# Computed binder variants against a DUF3108 domain-containing protein

## The target and its site

The target is a DUF3108 domain-containing protein from the Telluria group; the sequence used here may be only one domain of it.

Target sequence: MRSTLITLALALAATATASATAKSDYPVAKRATSLPPSADLSYAVKGSNRGFPLVGTGTIAWRQGDGSYSLHTEARSSLFGKVLEQRSEGTLDSYGLAPATFYEKRFRKEPTTTRFERATQRIEFADGKVSYAIRGGEQDRSSVTFQLAILARATPDKFTPGSEWTFFVAGRRDGEPWTFRVVGTETLENAALGEQKVLHFSRKQVGSHEQQVDLWLAPELDWYPARILLKEEDGDSFEQVLEKVNRK

The site spans several strands and the loops between them. It mixes exposed nonpolar residues, such as Phe52, Leu54 and Phe80, with basic ones, such as Arg106 and Arg172, and acidic ones, such as Glu232 and Asp236.

The binder is a 63-residue minibinder: an N-terminal loop followed by two helices.

Starting design: KEKWFAGGQPDNLKDDLLYMRRVIREAIERIENSPDANSPAGQAELRSLRYKLRVVLRMLREM

All structures and binding effects described here are inferred by computation, not observed by experiment. Each variant is compared with the working design, the best predicted binder so far.

## Glu2 to Asp, Trp4 to Phe, Ala6 to Gly, Pro10 to Met

All four replacements sit in the binder's N-terminal loop. Glu2 forms a salt bridge with target Arg172, and Trp4 packs on target Arg141, Val144, Trp178, Val213 and Leu230. Ala6 and Pro10 make only light contacts.

Predicted affinity is essentially unchanged, so the working design stays as it was. Asp2 keeps the acidic role, pairing with target Arg106, Arg141 and Arg172. Phe4 still packs on Trp178, Val213 and Leu230, and Met10 gains packing on Arg50. The likely reason for the tie is that charge at 2 and an aromatic ring at 4 are both conserved.

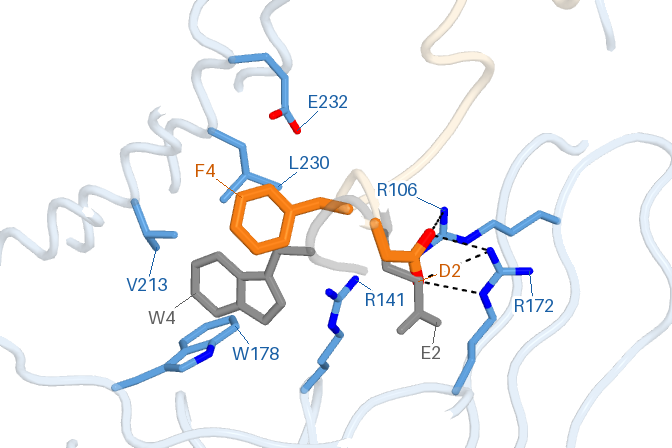
Trp4 to Phe and Glu2 to Asp, with the old side chains in gray, the new ones in orange and target residues including Arg141, Arg172, Trp178 and Leu230 in blue. Throughout, dashed lines are the polar contacts of just the one model drawn; some don't hold up in repeat predictions, and the text doesn't count them.

## Trp4 to Tyr, Gln9 to Met, Met59 to Lys, Met63 to Asp

Trp4 is again the loop's broad nonpolar contact. The side chain of Gln9, also in the loop, hydrogen-bonds to the backbone of target Ser237. Met59, on the second helix, and Met63, at the C-terminus, both pack on target Phe52.

This variant is a poorer predicted binder, and none of its replacements is kept. Tyr4 packs on Arg141 and Gln211 but loses Trp178, Val213 and Leu230. Met9 reaches Leu54, Lys59 stays on Phe52, and Asp63 has no steady contact. Lost nonpolar packing at both ends of the binder is a plausible cause, though the four effects cannot be separated.

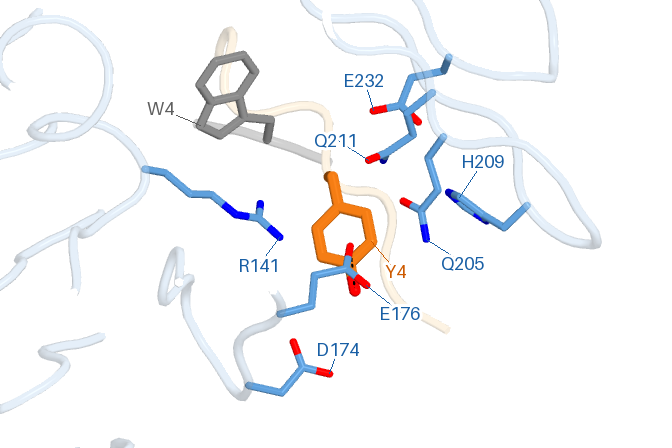
Trp4 to Tyr, with the old binder laid onto the new pose, near target Arg141, Gln211 and Glu232.

## Leu13 to Phe, Asp16 to Asn

Both residues lie on the first helix. Leu13 packs on target Phe52 and Phe80; Asp16 packs on Phe80 and Phe107 and forms a salt bridge with Arg108.

The pair brings a predicted gain, and both replacements enter the working design. Phe13 keeps the two phenylalanines and adds Asn49 and Arg50. Asn16 holds its packing and exchanges the salt bridge for a hydrogen bond to Arg108. The larger aromatic surface at 13 probably helps, but the two changes are not tested apart.

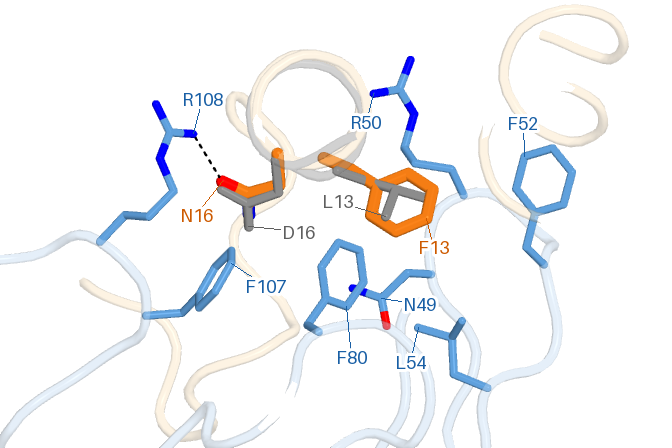
Leu13 to Phe and Asp16 to Asn, beside target Asn49, Arg50, Phe52, Phe80 and Arg108.

## Gly8 to Pro, Leu17 to Phe, Tyr19 to Trp, Lys52 to Glu

Gly8, in the loop, has no steady target contact. On the first helix, Leu17 packs on target Phe80 and Tyr19 on Phe107 and Arg108. Lys52, on the second helix, lightly touches Ser78 and Leu79.

Predicted affinity falls sharply, and the working design is retained. The model does not settle on a reliable bound arrangement, so there are no new contacts to interpret and no way to say which replacement matters most.

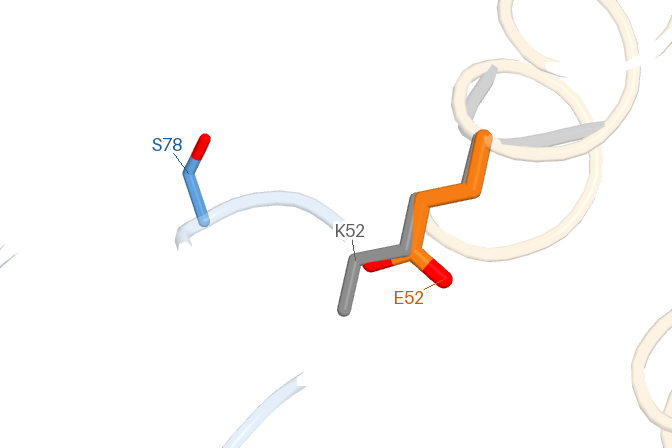
Lys52 to Glu, with the variant laid onto the earlier design's pose, near target Ser78.

## Lys1 to Arg, Lys3 to Met, Ala6 to Arg, Phe13 to Tyr

Lys1 lightly touches target Glu210 and Gln211. Lys3 is far more engaged: it forms salt bridges with Asp234 and Asp236, packs on Glu232, and its backbone hydrogen-bonds to Arg106. Ala6 packs on Val83, and Phe13 on Asn49, Arg50, Phe52 and Phe80.

The result is a large predicted loss, and nothing carries forward. Again no trustworthy pose emerges. Met3 cannot supply the positive charge that Lys3 offers the two aspartates, which may contribute, but three other changes accompany it.

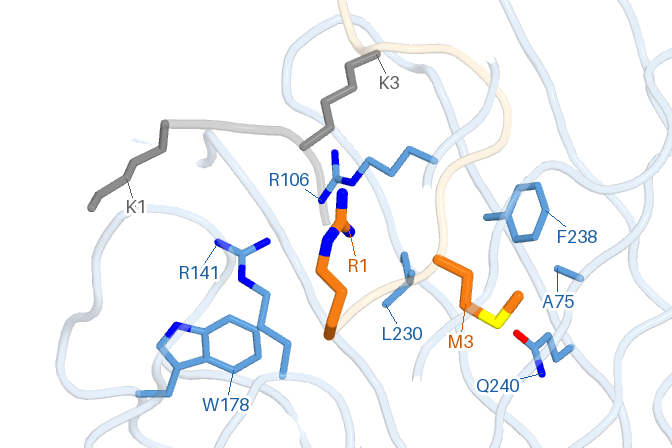
Lys1 to Arg and Lys3 to Met, with the variant laid onto the earlier design's pose, near target Arg106, Arg141, Trp178 and Phe238.

## Glu2 to Ser, Lys3 to Met, Gly8 to Asp, Val55 to Trp

Glu2 now forms salt bridges with target Arg172 and Arg173, and Lys3 with Asp234 and Asp236. Gly8 has no steady contact. Val55, on the second helix, packs on Leu79.

This is a much poorer predicted binder, so the working design stands. The binder shifts on the target. Ser2 and Met3 make only faint contacts with Glu232 and Phe238, and Trp55 only grazes Phe52. Asp8 gains a salt bridge with Arg106 but lies near the like-charged Asp174. Trp4 also loses Leu230. The missing charges at 2 and 3 are a reasonable, unisolated explanation.

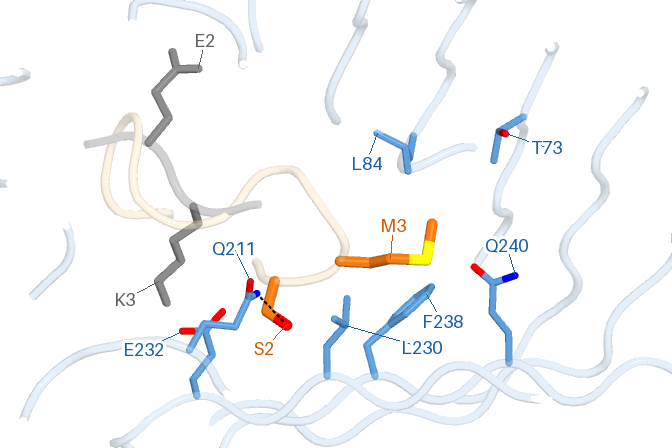
Lys3 to Met and Glu2 to Ser, with the old binder laid onto the new pose, near target Gln211, Leu230, Glu232 and Phe238.

## Lys3 to Tyr, Phe13 to Tyr, Tyr19 to Asp, Lys52 to Asn

Lys3 holds its acidic partners, Phe13 its mixed patch around target Phe52 and Phe80, and Tyr19 its packing on Phe107 and Arg108. Lys52 touches Ser78 and Leu79 lightly.

Predicted affinity decreases greatly, and all four replacements are dropped. The modelled complex is too uncertain to give new contacts. Loss of the Lys3 charge may again play a part, but the variant cannot isolate it.

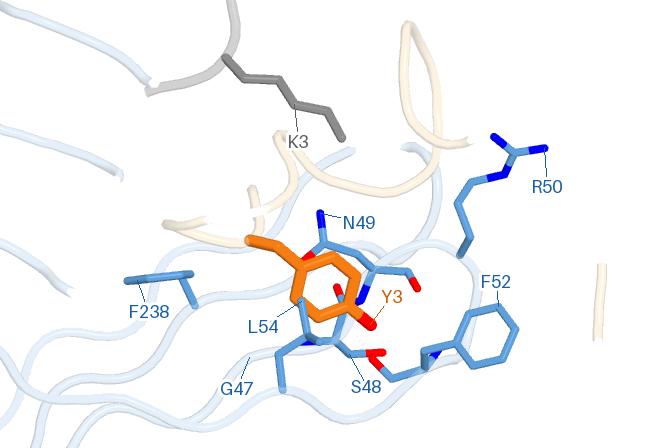
Lys3 to Tyr, with the variant laid onto the earlier design's pose, near target Ser48, Asn49, Leu54 and Phe238.

## Lys1 to Tyr, Lys3 to Leu, Ala6 to Ile, Glu62 to Arg

Lys1 makes light contacts, Lys3 forms its two salt bridges, and Ala6 packs on target Val83. Glu62, near the end of the second helix, packs on Phe52.

The variant shows a predicted loss, and the working design does not change. Tyr1 gains packing on Arg141 and Gln211, Ile6 moves to Phe80, and Arg62 remains on Phe52. Leu3, however, only brushes Arg106, and as the pose shifts Glu2 loses its salt bridges with Arg172 and Arg173. Fewer charge pairs are the likeliest reason.

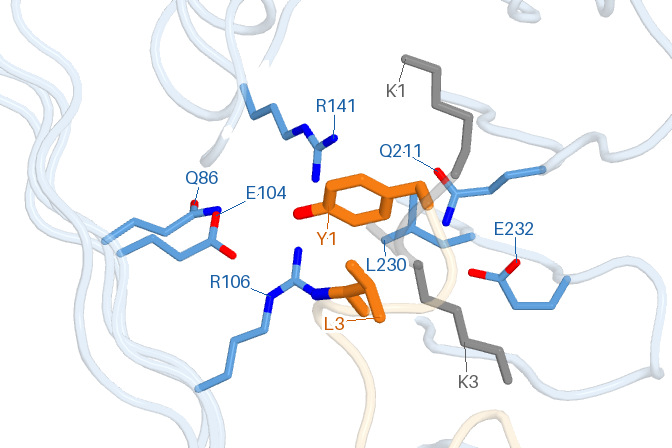
Lys3 to Leu and Lys1 to Tyr, near target Arg106, Arg141, Gln211 and Glu232.

## Ala6 to Phe, Gln9 to Leu, Pro10 to Ser, Ile24 to Tyr

Ala6 packs on target Val83, while Gln9 lightly touches Arg106 and Lys109. Neither Pro10, in the loop, nor Ile24, on the first helix, has a steady contact.

Predicted affinity increases, and all four replacements join the working design. Phe6 packs on Val83 and Phe238; Leu9 packs on Asn49, Phe80 and Phe107. Ser10 hydrogen-bonds to Asp236 and, through its backbone, to Arg50. Tyr24 packs on Leu79 and its side chain hydrogen-bonds to that residue's backbone. Added nonpolar contact probably contributes, with the credit shared across the group.

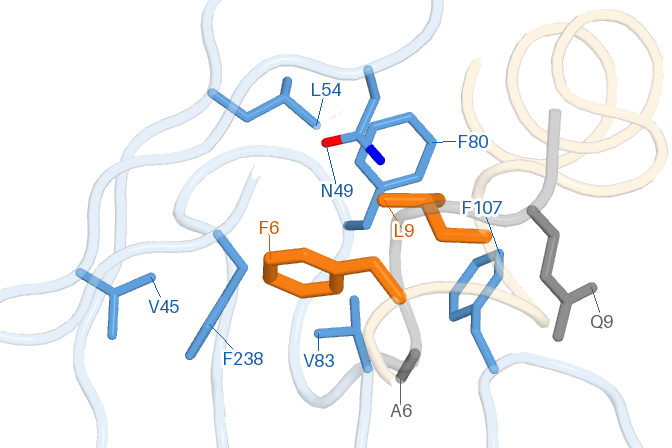
Ala6 to Phe and Gln9 to Leu, among target Val45, Leu54, Phe80, Val83, Phe107 and Phe238.

## Phe5 to Ser, Leu9 to Asn, Ser10 to Asn, Tyr19 to Arg

Phe5, in the loop, packs on target Leu84, Leu230 and Phe238. Leu9 packs on Asn49, Phe80 and Phe107, Ser10 hydrogen-bonds to Arg50 and Asp236, and Tyr19 packs on Phe107 and Arg108.

A large predicted loss follows, so the previous residues remain. The pose shifts: Ser5 only grazes Met1, Arg2 and Asn49, and Asn9 has no steady contact. Asn10 keeps Arg50 but not Asp236, while Arg19 sits against the like-charged Arg108. Small or polar side chains at 5 and 9 give up nonpolar packing, a likely part of the cause.

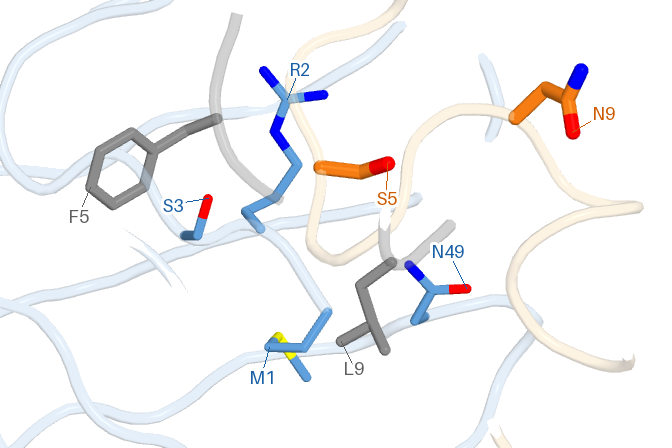
Phe5 to Ser and Leu9 to Asn, with the old binder laid onto the new pose, near target Met1, Arg2, Ser3 and Asn49.

## Lys14 to Arg, Glu29 to Ala, Ile31 to Thr, Met63 to Leu

Lys14, Glu29 and Ile31 are on the first helix, without steady target contacts. Met63 packs on target Phe52.

This is a better predicted binder, and all four replacements carry forward. The three helix residues still have no steady contact, and Leu63 touches Arg50 and Phe52 only lightly. Binder Lys52 gains packing on Leu79. These contacts do not really explain the gain.

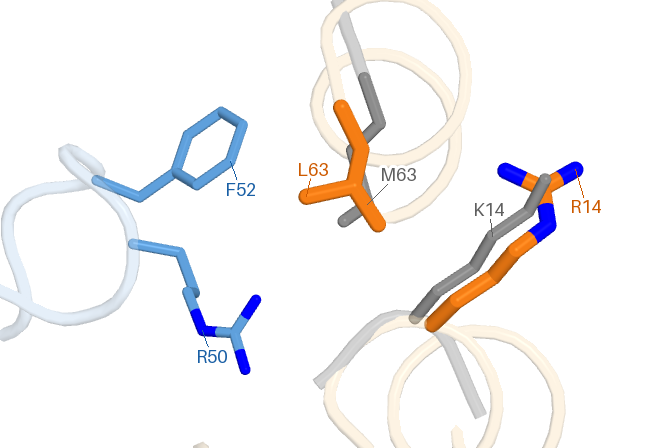
Met63 to Leu and Lys14 to Arg, with target Arg50 and Phe52.

## Phe6 to Tyr, Leu9 to Phe, Met20 to Ala, Met59 to Glu

Phe6 packs on target Val83 and Phe238, and Leu9 on Asn49, Phe80 and Phe107. Met20, on the first helix, packs on Phe80 and Phe107; Met59, on the second, packs on Phe52 and Leu79.

Predicted affinity drops substantially, and the working design is kept. Tyr6 gains side-chain hydrogen bonds to the backbones of Ser48 and Ser237, and Phe9 adds Val83. Yet Ala20 loses Phe107, Glu59 loses Phe52, and Ser10 loses its bond to Asp236. Reduced nonpolar packing from the helices may outweigh the polar gains.

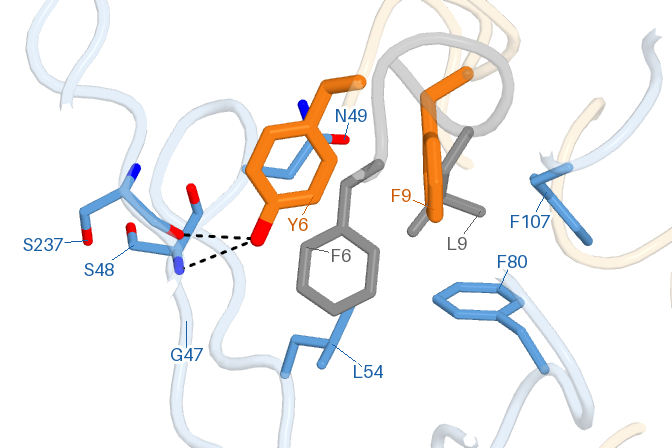
Phe6 to Tyr and Leu9 to Phe, near target Ser48, Asn49, Leu54, Phe80 and Ser237.

## Phe5 to Val

This single replacement in the loop alters a residue that packs on target Leu84, Leu230 and Phe238.

It produces a predicted gain, and Val5 enters the working design. Val5 gives up Leu84 but packs on Leu230, Lys231, Glu232, Asp236, Ser237 and Phe238, with a backbone hydrogen bond to Glu232. Neighboring Phe6 gains Val45, Gly47 and Leu54. Here the effect belongs to one change: a smaller nonpolar side chain appears to suit this spot better.

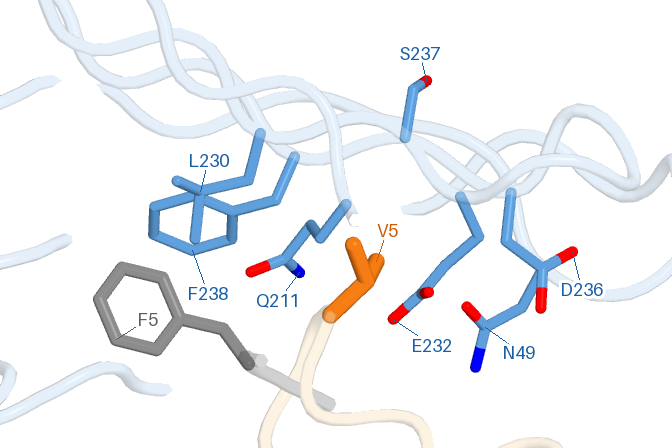
Phe5 to Val, near target Leu230, Glu232, Asp236, Ser237 and Phe238.

## Gly8 to Arg, Val55 to Tyr

Gly8 lightly touches target Arg106, and Val55 packs on Leu79.

The variant is a far poorer predicted binder; neither replacement is adopted. Arg8 forms salt bridges with Asp234 and Asp236, and Tyr55 stays on Leu79 while its side chain hydrogen-bonds to the backbone of Pro53. Meanwhile Val5 loses Lys231 and Glu232, including its backbone hydrogen bond. That loss may offset the new contacts, but it hardly accounts for so large a drop.

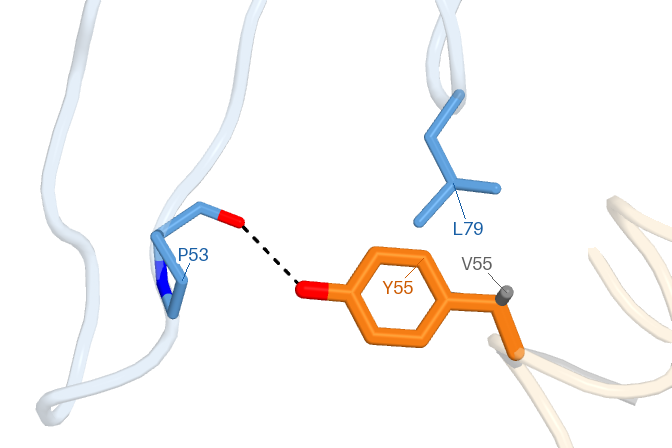
Val55 to Tyr, beside target Pro53 and Leu79.

## Phe13 to Glu, Lys52 to Tyr

Phe13 packs on target Asn49, Arg50, Phe52 and Phe80 from the first helix; Lys52 packs on Leu79 from the second.

Predicted affinity falls heavily, leaving the working design intact. Glu13 forms a salt bridge with Arg50 but loses its packing on the phenylalanines. Tyr52 moves to Phe52 and Pro53, the pose shifts, and Val5 loses its contacts with Lys231 and Glu232. One charge pair probably does not replace the aromatic packing at 13, though Tyr52 could also contribute.

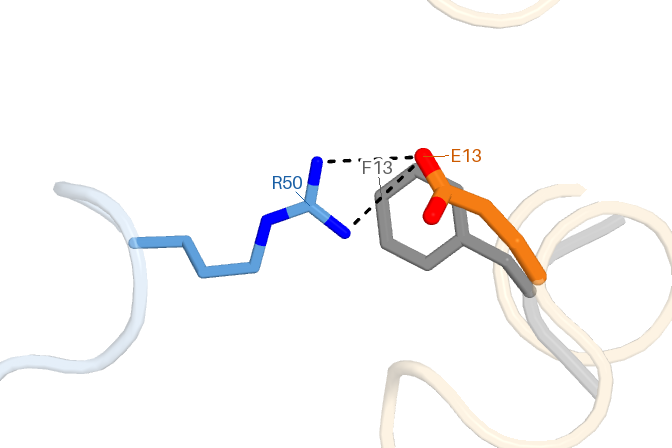
Phe13 to Glu, with the old binder laid onto the new pose, near target Arg50.

## Met20 to Phe

Met20 packs on target Phe80 and Phe107 from the first helix, and it alone is replaced.

The outcome is a large predicted loss, and Met20 stays. Phe20 still packs on both phenylalanines, so the local contacts do not explain the result. Farther away, Val5 loses Leu230, Lys231 and its backbone hydrogen bond to Glu232. The bulkier, more rigid ring may disturb the fit of the whole binder.

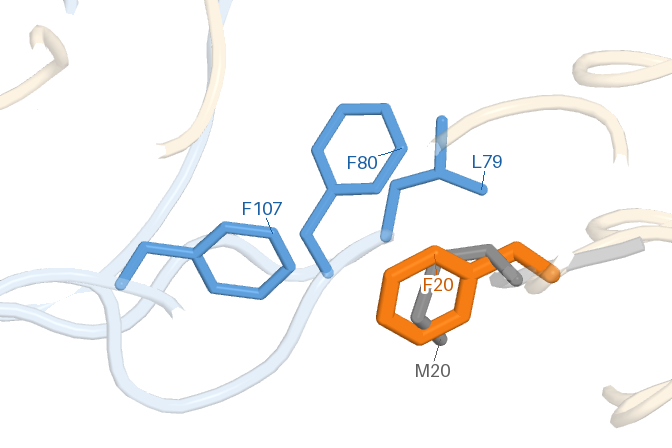
Met20 to Phe, near target Leu79, Phe80 and Phe107.

## The final design

The best predicted binder is the working design that includes Val5. It is a far better predicted binder than the starting design, and its modelled interface is confident.

Final sequence: KEKWVFGGLSDNFRDNLLYMRRVYREAIARTENSPDANSPAGQAELRSLRYKLRVVLRMLREL

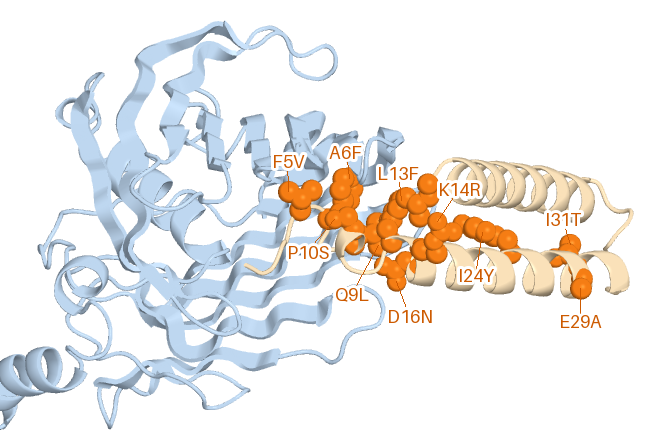
The whole final complex, with the target in pale blue, the binder in pale orange and the side chains that differ from the start as orange spheres.

## What this target wants from a binder

The predictions favor a loop that combines charge with nonpolar packing. An acidic residue at 2 suits the target's arginines, and Lys3 suits Asp234 and Asp236; every variant lacking the Lys3 charge fares worse, though always alongside other changes. At 4, a Trp or Phe that reaches Trp178 and Leu230 looks preferable to Tyr. Val at 5 has the clearest support, since it was tested alone. Phe6 and Leu9 supply further nonpolar contact, and Ser10 adds hydrogen bonds.

On the first helix, the predictions favor Phe13 against Phe52 and Phe80, Asn16 near Arg108, and Tyr19 against Phe107 and Arg108. Met20 should stay: Phe alone is strongly disfavored there, and Ala appears in a poor group. On the second helix, Val55 and Met59 serve the nonpolar patch around Leu79 and Phe52.

It seems wise to avoid polar replacements at 5 and 9, a charge in place of Phe13, and larger aromatics at 55. Replacing Gly8 is also risky: Pro, Asp and Arg all appear in much poorer variants, though never alone. A new local contact is not enough if the rest of the binder loses its fit.